The binder started out covering a mixed surface on its target, an HTH rpiR-type domain-containing protein: alanine-rich loops with accessible backbone, a neighbouring helix, and a scattering of charged side chains. Every structure and binding outcome here was computed, not measured.

Target sequence: MIDHTDADSGVAQASALLKRHYDATAATLSRSERLIADYLLTLAPADLAFRSAGEIALATGTSDATVIRTARRLGFSGLPELKRLVNRPIATHTAPSARLNHKIKSVAPDAKAARDAVFDAAQEILESTREALDPAAIEQAVALFETSGAIWCVGIGVAEQPARHLATGLLRAGLVTHVVSSSGFDLANSMIGLRPGDSIVLFHAATRRKDVAALIAHAGSMDVSVILVSGAQLNELYRDHVAVALRSVAVASKLASWLLGAMVIGDLLTFRFSARNPERAAQTHDQLNQLRSKFE

Starting design, an 86-residue minibinder: MDKEKLKEAMEKFVEIMEEIRDANREKPTSEQLEKLLDLMDKIVEYGTEEEKDEFADYLIDNYGYDHPGNPLVIEMFNEQVYFADE

Co-folded model of the target and the binder:
């Protein structure tokens, strides 16, 4: 018999956030503070969340006051903040720009370090975007696609990339799509074909632009539904002015682009639409194959 | 003068975050959002890179995880200060 039981490893999983704070401050800790920090690092995040200052003091042979002071020496305002940070993601775990720039310099030495830093940042932005997305909002967006005339995928500058990505996916799923990447007056010209009953999917991360505001207002006056894919600021600014607001995390790390989340949202919308409309997607696939055979 | 305006904007920003926390809100009201956006513009205009980084640290340390609405406001601030051009 071959033993394949890896489930019994019993390895405790310490908080990565707590470890980073410890590494940054270890030289400043007293002996008692070091004992407390070492103890906290042995705890799974859930276990740490429910330990009182008194319980930690008892376990380490120290005092409540020393436990609270240790949390402050580790860079938290107190034990409550330490517990909350360890157990809940922040809007970003990304250090401010100066701390991020320092980290970037430390990973510049070779390709292996750069690879790992960039892929870790990409994972962070995707996880944060997934947590920010409301499944009900995704269903609402797909329901709009099901009843729309044309879908206008709008993205200015680099946002053209996720706009075109979505438009291609929806086109292959049987929808009529347009791609618009113009700005200012050219945006107005590009939108002249917009009709009541159409929908717009607008990809725009963070900047407050007059032409974007005008497009959203114009769509509202024409009974055209807008699905906004944006960061937090624009999501909240336009929440009551669009049919659906989807949050793609715009800043989690400077090493990864908000475009990653925007592209994955496009994949999600396309996949969910196809899953809800499988006959339409299959028929479109067959029609595409027939048409392609004519272009040989 | 710009230093005094920066300090005033940061203080008013924190006051609004405390109002959101004290009212146990998950997001700012529309009125609060307008004020926060205006204050973020001022902080970006008047703050040095070091002063903006210090304020971002302060916000995370003091408001990042103690109330549901404050992480959202911090995310908005980080976008205004740190997002690269589109």
């Amino acid at each position: 018999m071959i033993d394949h039981t890896d489930a019994d490893s019993g390895v405790a999983q310490a908080s990565a956030l707590l470890k980073r704070h410890y590494d940054a401050t270890a030289a400043t800790l007293s002996r008692s503070e070091r004992l407390i920090a070492d103890y906290l690092l042995t705890l799974a995040p859930a276990d740490l969340a429910f330990r009182s200052a008194g319980e930690i003091a008892l376990a380490t042979g120290t005092s409540d006051a020393t436990v609270i002071r240790t949390a402050r020496r580790l860079g938290f305002s107190g034990l409550p903040e330490l517990k909350r940070l360890v157990n809940r993601p922040i809007a970003t775990h990304t250090a401010p720009s100066a701390r991020l720039n320092h980290k970037i310099k430390s990973v510049a030495p070779d390709a292996k370090a750069a690879r790992d830093a960039v892929f870790d940042a990409a994972q962070e932005i995707l996880e944060s975007t997934r947590e920010a997305l409301d499944p009900a909002a995704i269903e609402q967006a797909v329901a709009l696609f099901e009843t729309s005339g044309a879908i206008w995928c709008v993205g200015i500058g680099v946002a053209e990339q996720p706009a075109r990505h979505l438009a291609t996916g929806l086109l292959r799923a049987g929808l009529v799509t347009h791609v618009v990447s113009s700005s200012g007056f050219d945006l107005a010209n590009s939108m002249i074909g917009l009709r009541p009953g159409d929908s717009i999917v607008l990809f725009h991360a963070a900047t407050r632009r007059k032409d974007v505001a005008a497009l959203i207002a114009h769509a509202g006056s024409m009974d055209v539904s807008v699905i906004l894919v944006s960061g937090a600021q624009l999501n909240e600014l336009y929440r009551d002015h669009v049919a659906v607001a989807l949050r793609s995390v715009a800043v989690a790390s400077k090493l990864a682009s908000w475009l990653l989340g925007a592209m994955v949202i496009g994949d999600l919308l396309t996949f969910r639409f196809s899953a809800r409309n499988p006959e339409r997607a299959a028929q479109t696939h067959d029609q595409l194959n027939q048409l392609r055979s004519k272009f040989e | 003068m710009d230093k005094e305006k920066l300090k005033e904007a940061m203080e008013k920003f924190v006051e609004i975050m405390e109002e959101i926390r004290d009212a146990n809100r998950e997001k700012p009201t529309s009125e609060q959002l307008e004020k926060l956006l205006d204050l973020m513009d001022k902080i970006v205009e008047y703050g040095t890179e070091e002063e903006k980084d210090e304020f971002a640290d302060y916000l995370i340390d003091n408001y990042g995880y103690d109330h549901p609405g404050n992480p959202l406001v911090i995310e908005m601030f980080n976008e205004q200060v740190y997002f690269a051009d589109e």

## Round 1: K27R, E79D, E86A

Binding-wise, the K27R/E79D/E86A variant was predicted to be severely impaired. In binder helix 4, Glu79 had hydrogen-bonded to the backbone of target Ala232 and Gln233. Aspartate, one carbon shorter, lost both bonds as the pose shifted. In the binder's loops, Ala86 gave up target Ala205, while Arg27 preserved a salt bridge to target Glu236. I suspected the lost reach at 79, though nothing isolated it.

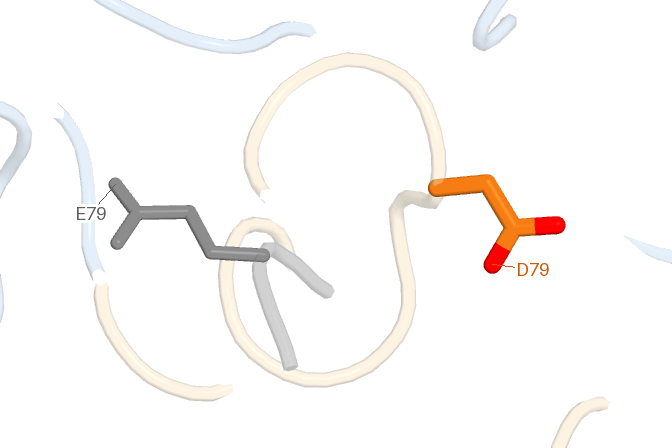
E79D with the old binder laid onto the new pose, old side chain gray and new orange; target residues, otherwise blue, are too distant to draw. Each close-up shows one of several predicted models, with close polar atoms joined by dashes; the text follows the consensus of the predictions, so the two can differ.

## Round 2: D53S, Y65K, P71A

My guess from the modelling was that D53S, Y65K and P71A together greatly weakened binding. No reliable pose emerged. The binder's loop residue Tyr65 had rested against target Arg84, whereas Asp53 (helix 3) and Pro71 (helix 4) had no consistent partners. The contacts could not identify the cause.

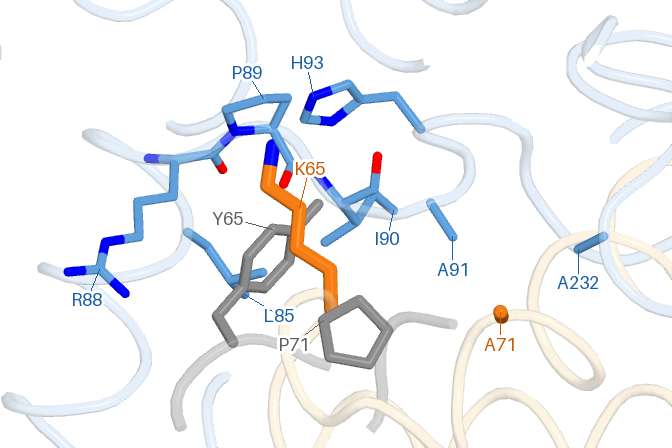
Y65K and P71A laid onto the earlier pose, with target Leu85, Arg88, Pro89 and His93.

## Round 3: D61A, E75L

With D61A and E75L swapped in, the design ended up a far weaker predicted binder that could not be placed with confidence. Binder Glu75, in helix 4, had touched target Ala232 and paired with target Arg247, a salt bridge leucine cannot make. That seemed the likelier problem, since Asp61 in binder helix 3 had no stable contact.

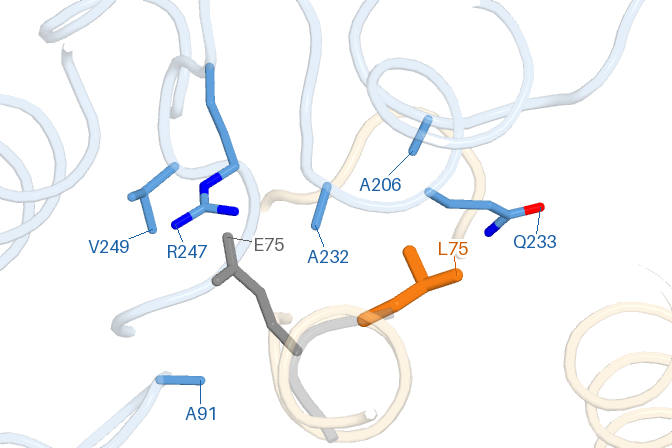
E75L laid onto the earlier pose, with target Ala232, Arg247 and Val249.

## Round 4: D53E, F83Y

For D53E with F83Y, the direction of predicted binding was downward. In the binder's terminal loop, Phe83 had lain against target Ala205, Ala250 and Trp258. Tyrosine, which adds a hydroxyl, kept the latter two and hydrogen-bonded to the backbone of target Val251, Ser253 and Ala256. Binder Glu53 also paired with target Lys254. However, the pose moved, separating binder Leu33 from target Leu237 and breaking binder Gln80's bond to target Gln233, which perhaps outweighed the gains.

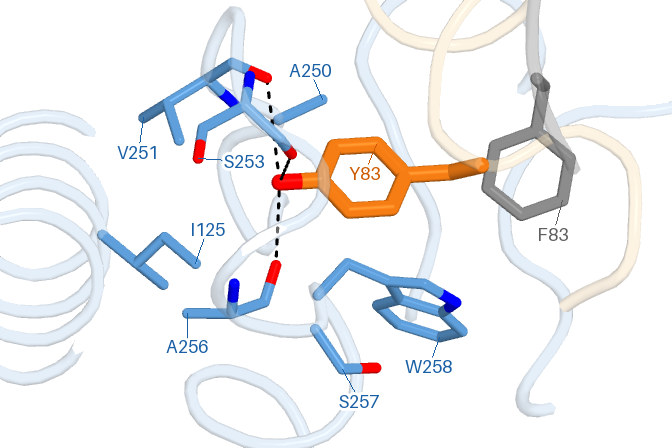
F83Y among target Ala250, Val251, Ser253, Ala256 and Trp258.

## Round 5: L37Q, A56N, P71E

In binding terms, the L37Q/A56N/P71E variant was modelled as impaired. Leu37, in binder helix 2, had nestled against target Arg208, Gln233 and Leu237. In a shifted pose, glutamine hydrogen-bonded to Gln233 but lost Leu237, plausibly a poor exchange for burying two leucines together. Binder positions 56 (helix 3) and 71 made no lasting contact before or after.

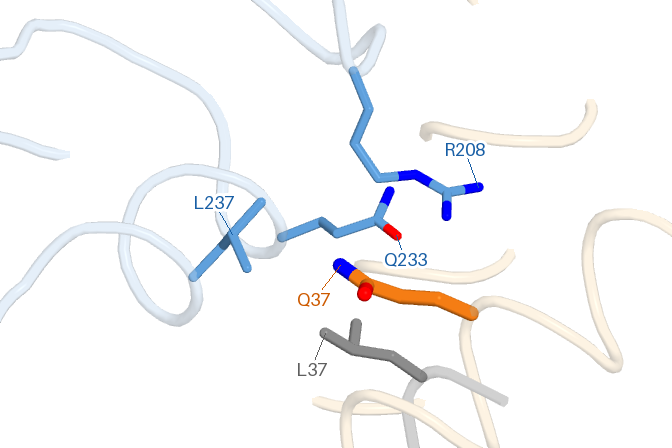
L37Q beside target Arg208, Gln233 and Leu237.

## Round 6: L37Y, Q80I, F83Y

My reading of the prediction was that L37Y, Q80I and F83Y sharply weakened binding. There was no trustworthy pose to inspect. Isoleucine could not reproduce the hydrogen bond from Gln80, in binder helix 4, to target Gln233, and tyrosine may have fitted Leu37's space poorly.

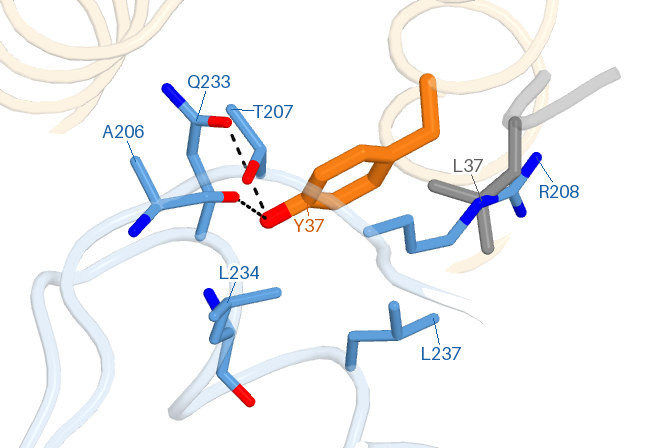
L37Y with target Arg208, Gln233, Leu234 and Leu237.

## Round 7: D61S, E75Q, F83Y

Swapping in D61S, E75Q and F83Y gave a weaker predicted binder. The pose shifted, with binder Tyr83 again making three backbone bonds and Ser61 only grazing target Arg99. Binder Gln75 held target Arg247 by a hydrogen bond in place of the salt bridge. Alongside round 3, this suggested that the negative charge at 75 mattered.

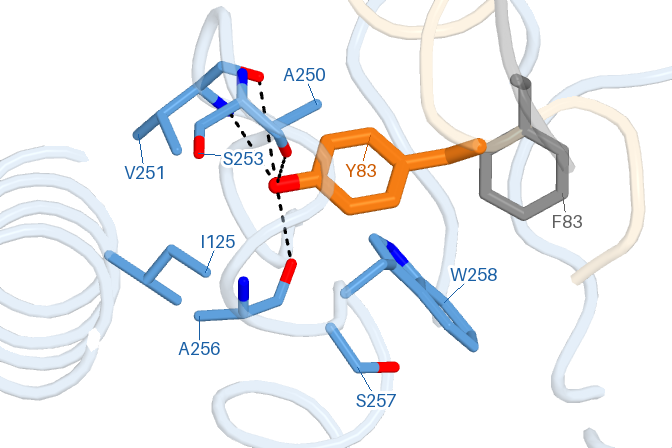
F83Y with target Val251, Ser253, Ala256, Ser257 and Trp258.

## Round 8: D41N, E79P, Y82K

In short, D41N, E79P and Y82K sent computed binding steeply downward, leaving no dependable pose. Asp41 in binder helix 2 had paired with target Arg208, and Tyr82 in helix 4 had leaned on target Lys254. The substitutions removed the first attraction and risked repulsion at the second site. Proline at 79 also removed the glutamate's backbone-binding group and may have distorted helix 4.

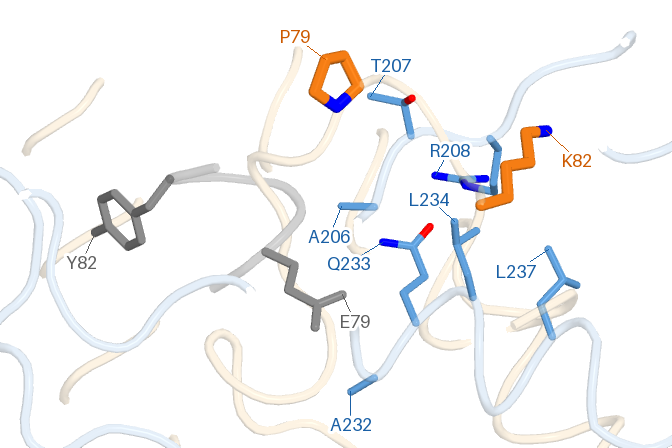
E79P and Y82K laid onto the earlier pose, with target Arg208, Ala232 and Gln233.

## Round 9: M76L, E79L

Binding-wise, the M76L/E79L variant was computed to be badly impaired, and its placement was uncertain. Binder Met76, in helix 4, had stretched across target Ala232, Gln233 and Glu236, where branched leucine might fit less well. Leucine at 79 offered no side-chain hydrogen bonds, again pointing to Glu79 as an anchor. The starting sequence remained the working design.

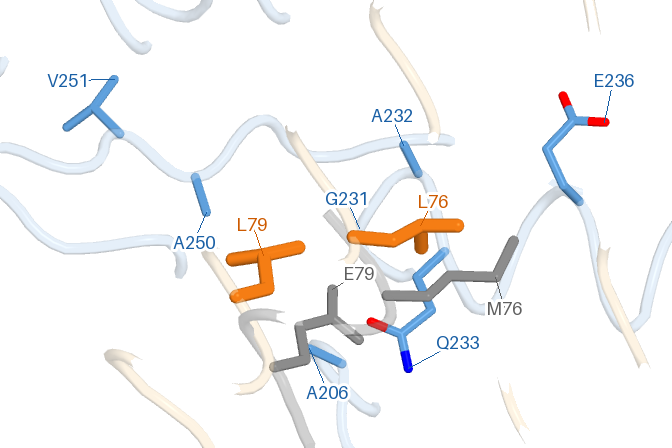
E79L and M76L with target Gly231, Ala232, Gln233 and Glu236.

## Round 10: K27R, F83Y

My guess, going by the prediction, was that K27R with F83Y strengthened binding. Binder Arg27 kept the bridge to target Glu236 and added contact with target Arg239, despite their like charges. Binder Tyr83 made its three backbone bonds and also packed against target Val251. As the pose adjusted, binder Met40 reached target Gln233, and binder Glu75 settled against target Arg247 and Val249.

Both substitutions had appeared in losing combinations, so their companions probably mattered, and neither earned sole credit. This became the working design.

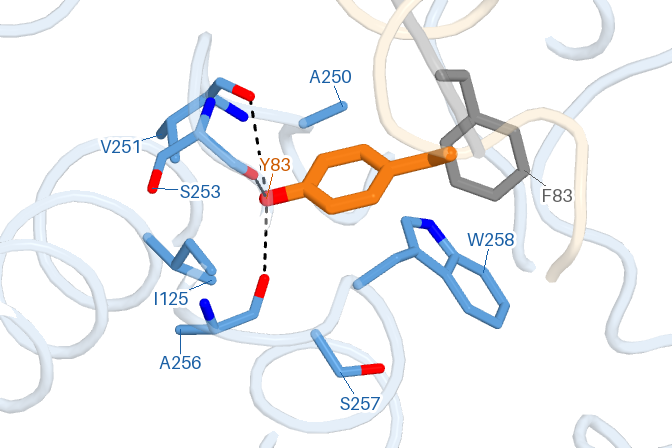
F83Y with target Ala250, Val251, Ser253, Ala256 and Trp258.

## Round 11: D61N, L72S

Once D61N and L72S went in, the design ended up a weaker binder in the model. Binder Asp61 had by now acquired a salt bridge to target Arg99, and Leu72 in helix 4 lay against target Glu236. Neither replacement held a contact, and the recent packing by binder Met40 and Glu75 vanished as the pose moved. Either the lost charge or the lost bulk could have been responsible.

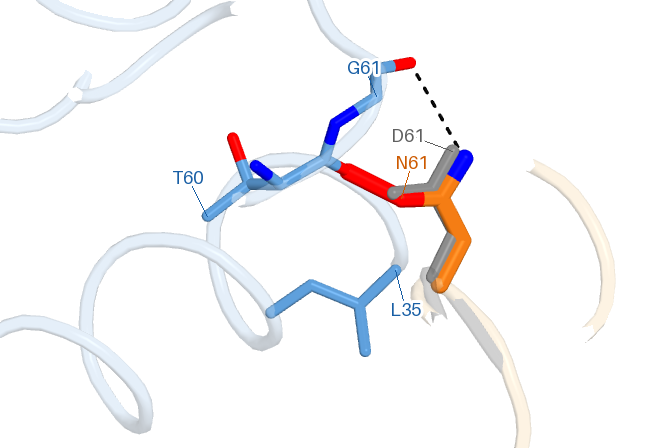
D61N with the old binder laid onto the new pose, showing target Leu35, Thr60 and Gly61.

## Round 12: K3L, D41E, Y65K

For K3L, D41E and Y65K, the predicted direction of binding was upward. In binder helix 1, Lys3 had lacked a partner, but leucine packed against target Arg20 and His21. Binder Glu41 retained the bridge to target Arg208, and position 65 was disengaged both before and after.

In the shifted pose, binder Lys7 bonded to the backbone of target Gly75, and binder Tyr46's backbone to target Arg20. This broader footprint may have outweighed the loss of binder Met40's contact and the approach of binder Glu11 to like-charged target Glu81. All three substitutions were carried forward.

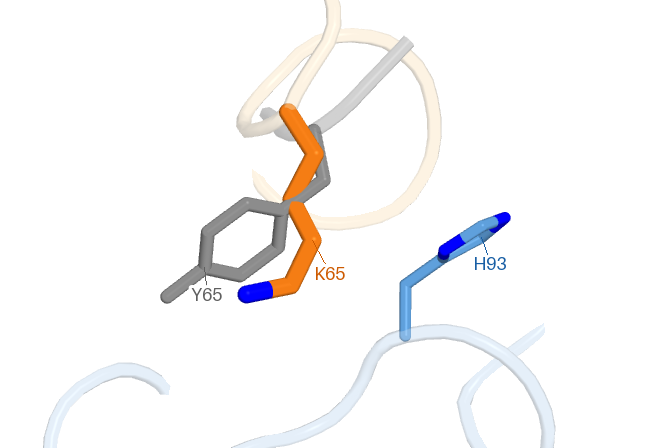
Y65K with the old binder laid onto the new pose, showing target His93.

## Round 13: S30K, E31K

As for binding, the S30K/E31K variant was predicted to be essentially unchanged. Neither position in binder helix 2 engaged the target before or after, which probably explained the tolerance. Elsewhere, binder Met40 regained target Gln233, while binder Asp53 lost target Lys105 and binder Asp57 lost its bond to target His102. The pair was not kept.

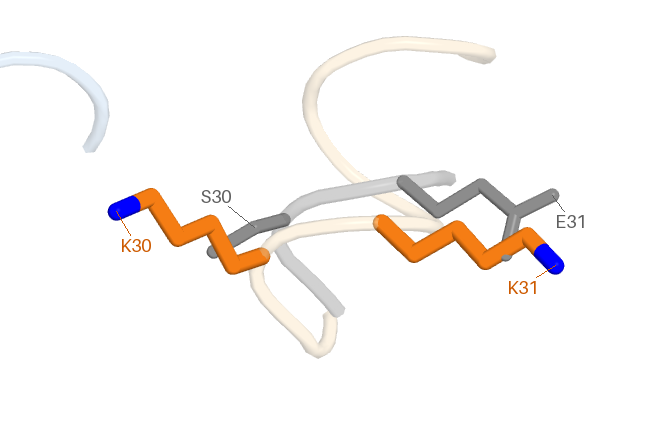
S30K and E31K, with no target residue near enough to draw.

## Round 14: L37Y, Y82Q

My take from the modelling was that L37Y with Y82Q weakened binding drastically. Binder Tyr37 kept leucine's partners and added backbone bonds to target Gln233 and Leu237. Binder Tyr82 had covered target Ala252, Ser253 and Lys254, whereas glutamine kept only Lys254 and bonded to the backbone of target Ala256. Binder Arg27, Leu33 and Asp53 also lost packing, though other contacts formed. Poorer fit may have contributed, but the contacts did not fully explain so large a drop.

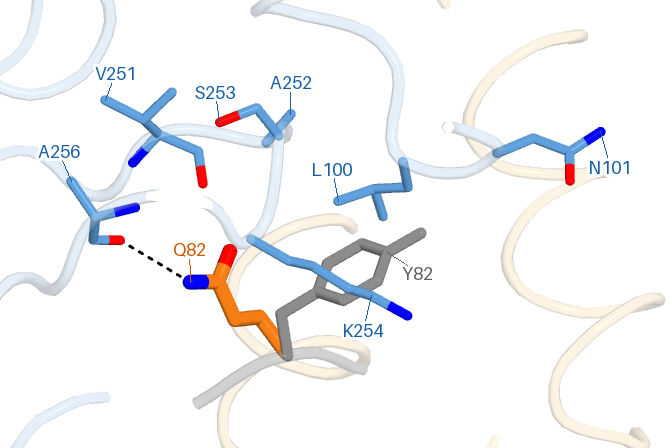
Y82Q beside target Ala252, Ser253, Lys254 and Ala256.

## What the predictions favored

The best design came from round 12 and carried K3L, K27R, D41E, Y65K and F83Y: MDLEKLKEAMEKFVEIMEEIRDANRERPTSEQLEKLLDLMEKIVEYGTEEEKDEFADYLIDNYGKDHPGNPLVIEMFNEQVYYADE

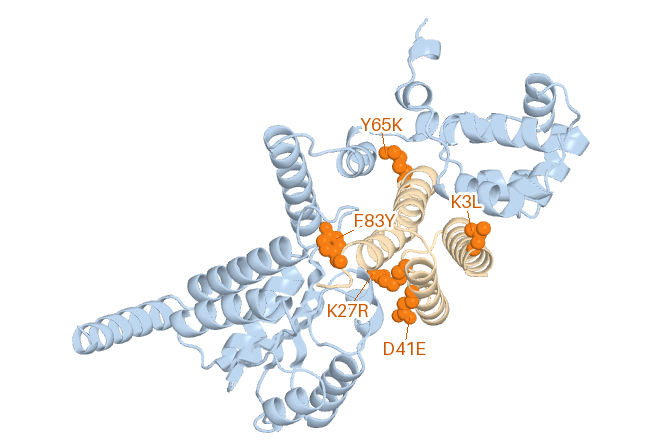
The whole final complex, target pale blue and binder pale orange, with side chains that differ from the start as orange spheres.

Substitutions always came in groups, so preferences at single positions remained inferences. The predictions favored a binder anchored through helix 4: glutamate at 79 to reach the backbone of target Ala232 and Gln233, an acid at 75 for target Arg247, nonpolar bulk at 72 and 76, a hydrogen-bonding amide at 80, and aromatic rings at 82 and neighbouring 83. Tyrosine suited 83 in the right company.

Around that core, they favored binder leucines at 37 and 3 against target Leu237 and Arg20 respectively, an acid at 41 facing target Arg208, and a base at 27 facing target Glu236. They disfavored combinations that shortened or neutralized binder Glu79, removed the charge at 75, or replaced Leu37 or Tyr82, even when new hydrogen bonds appeared in exchange.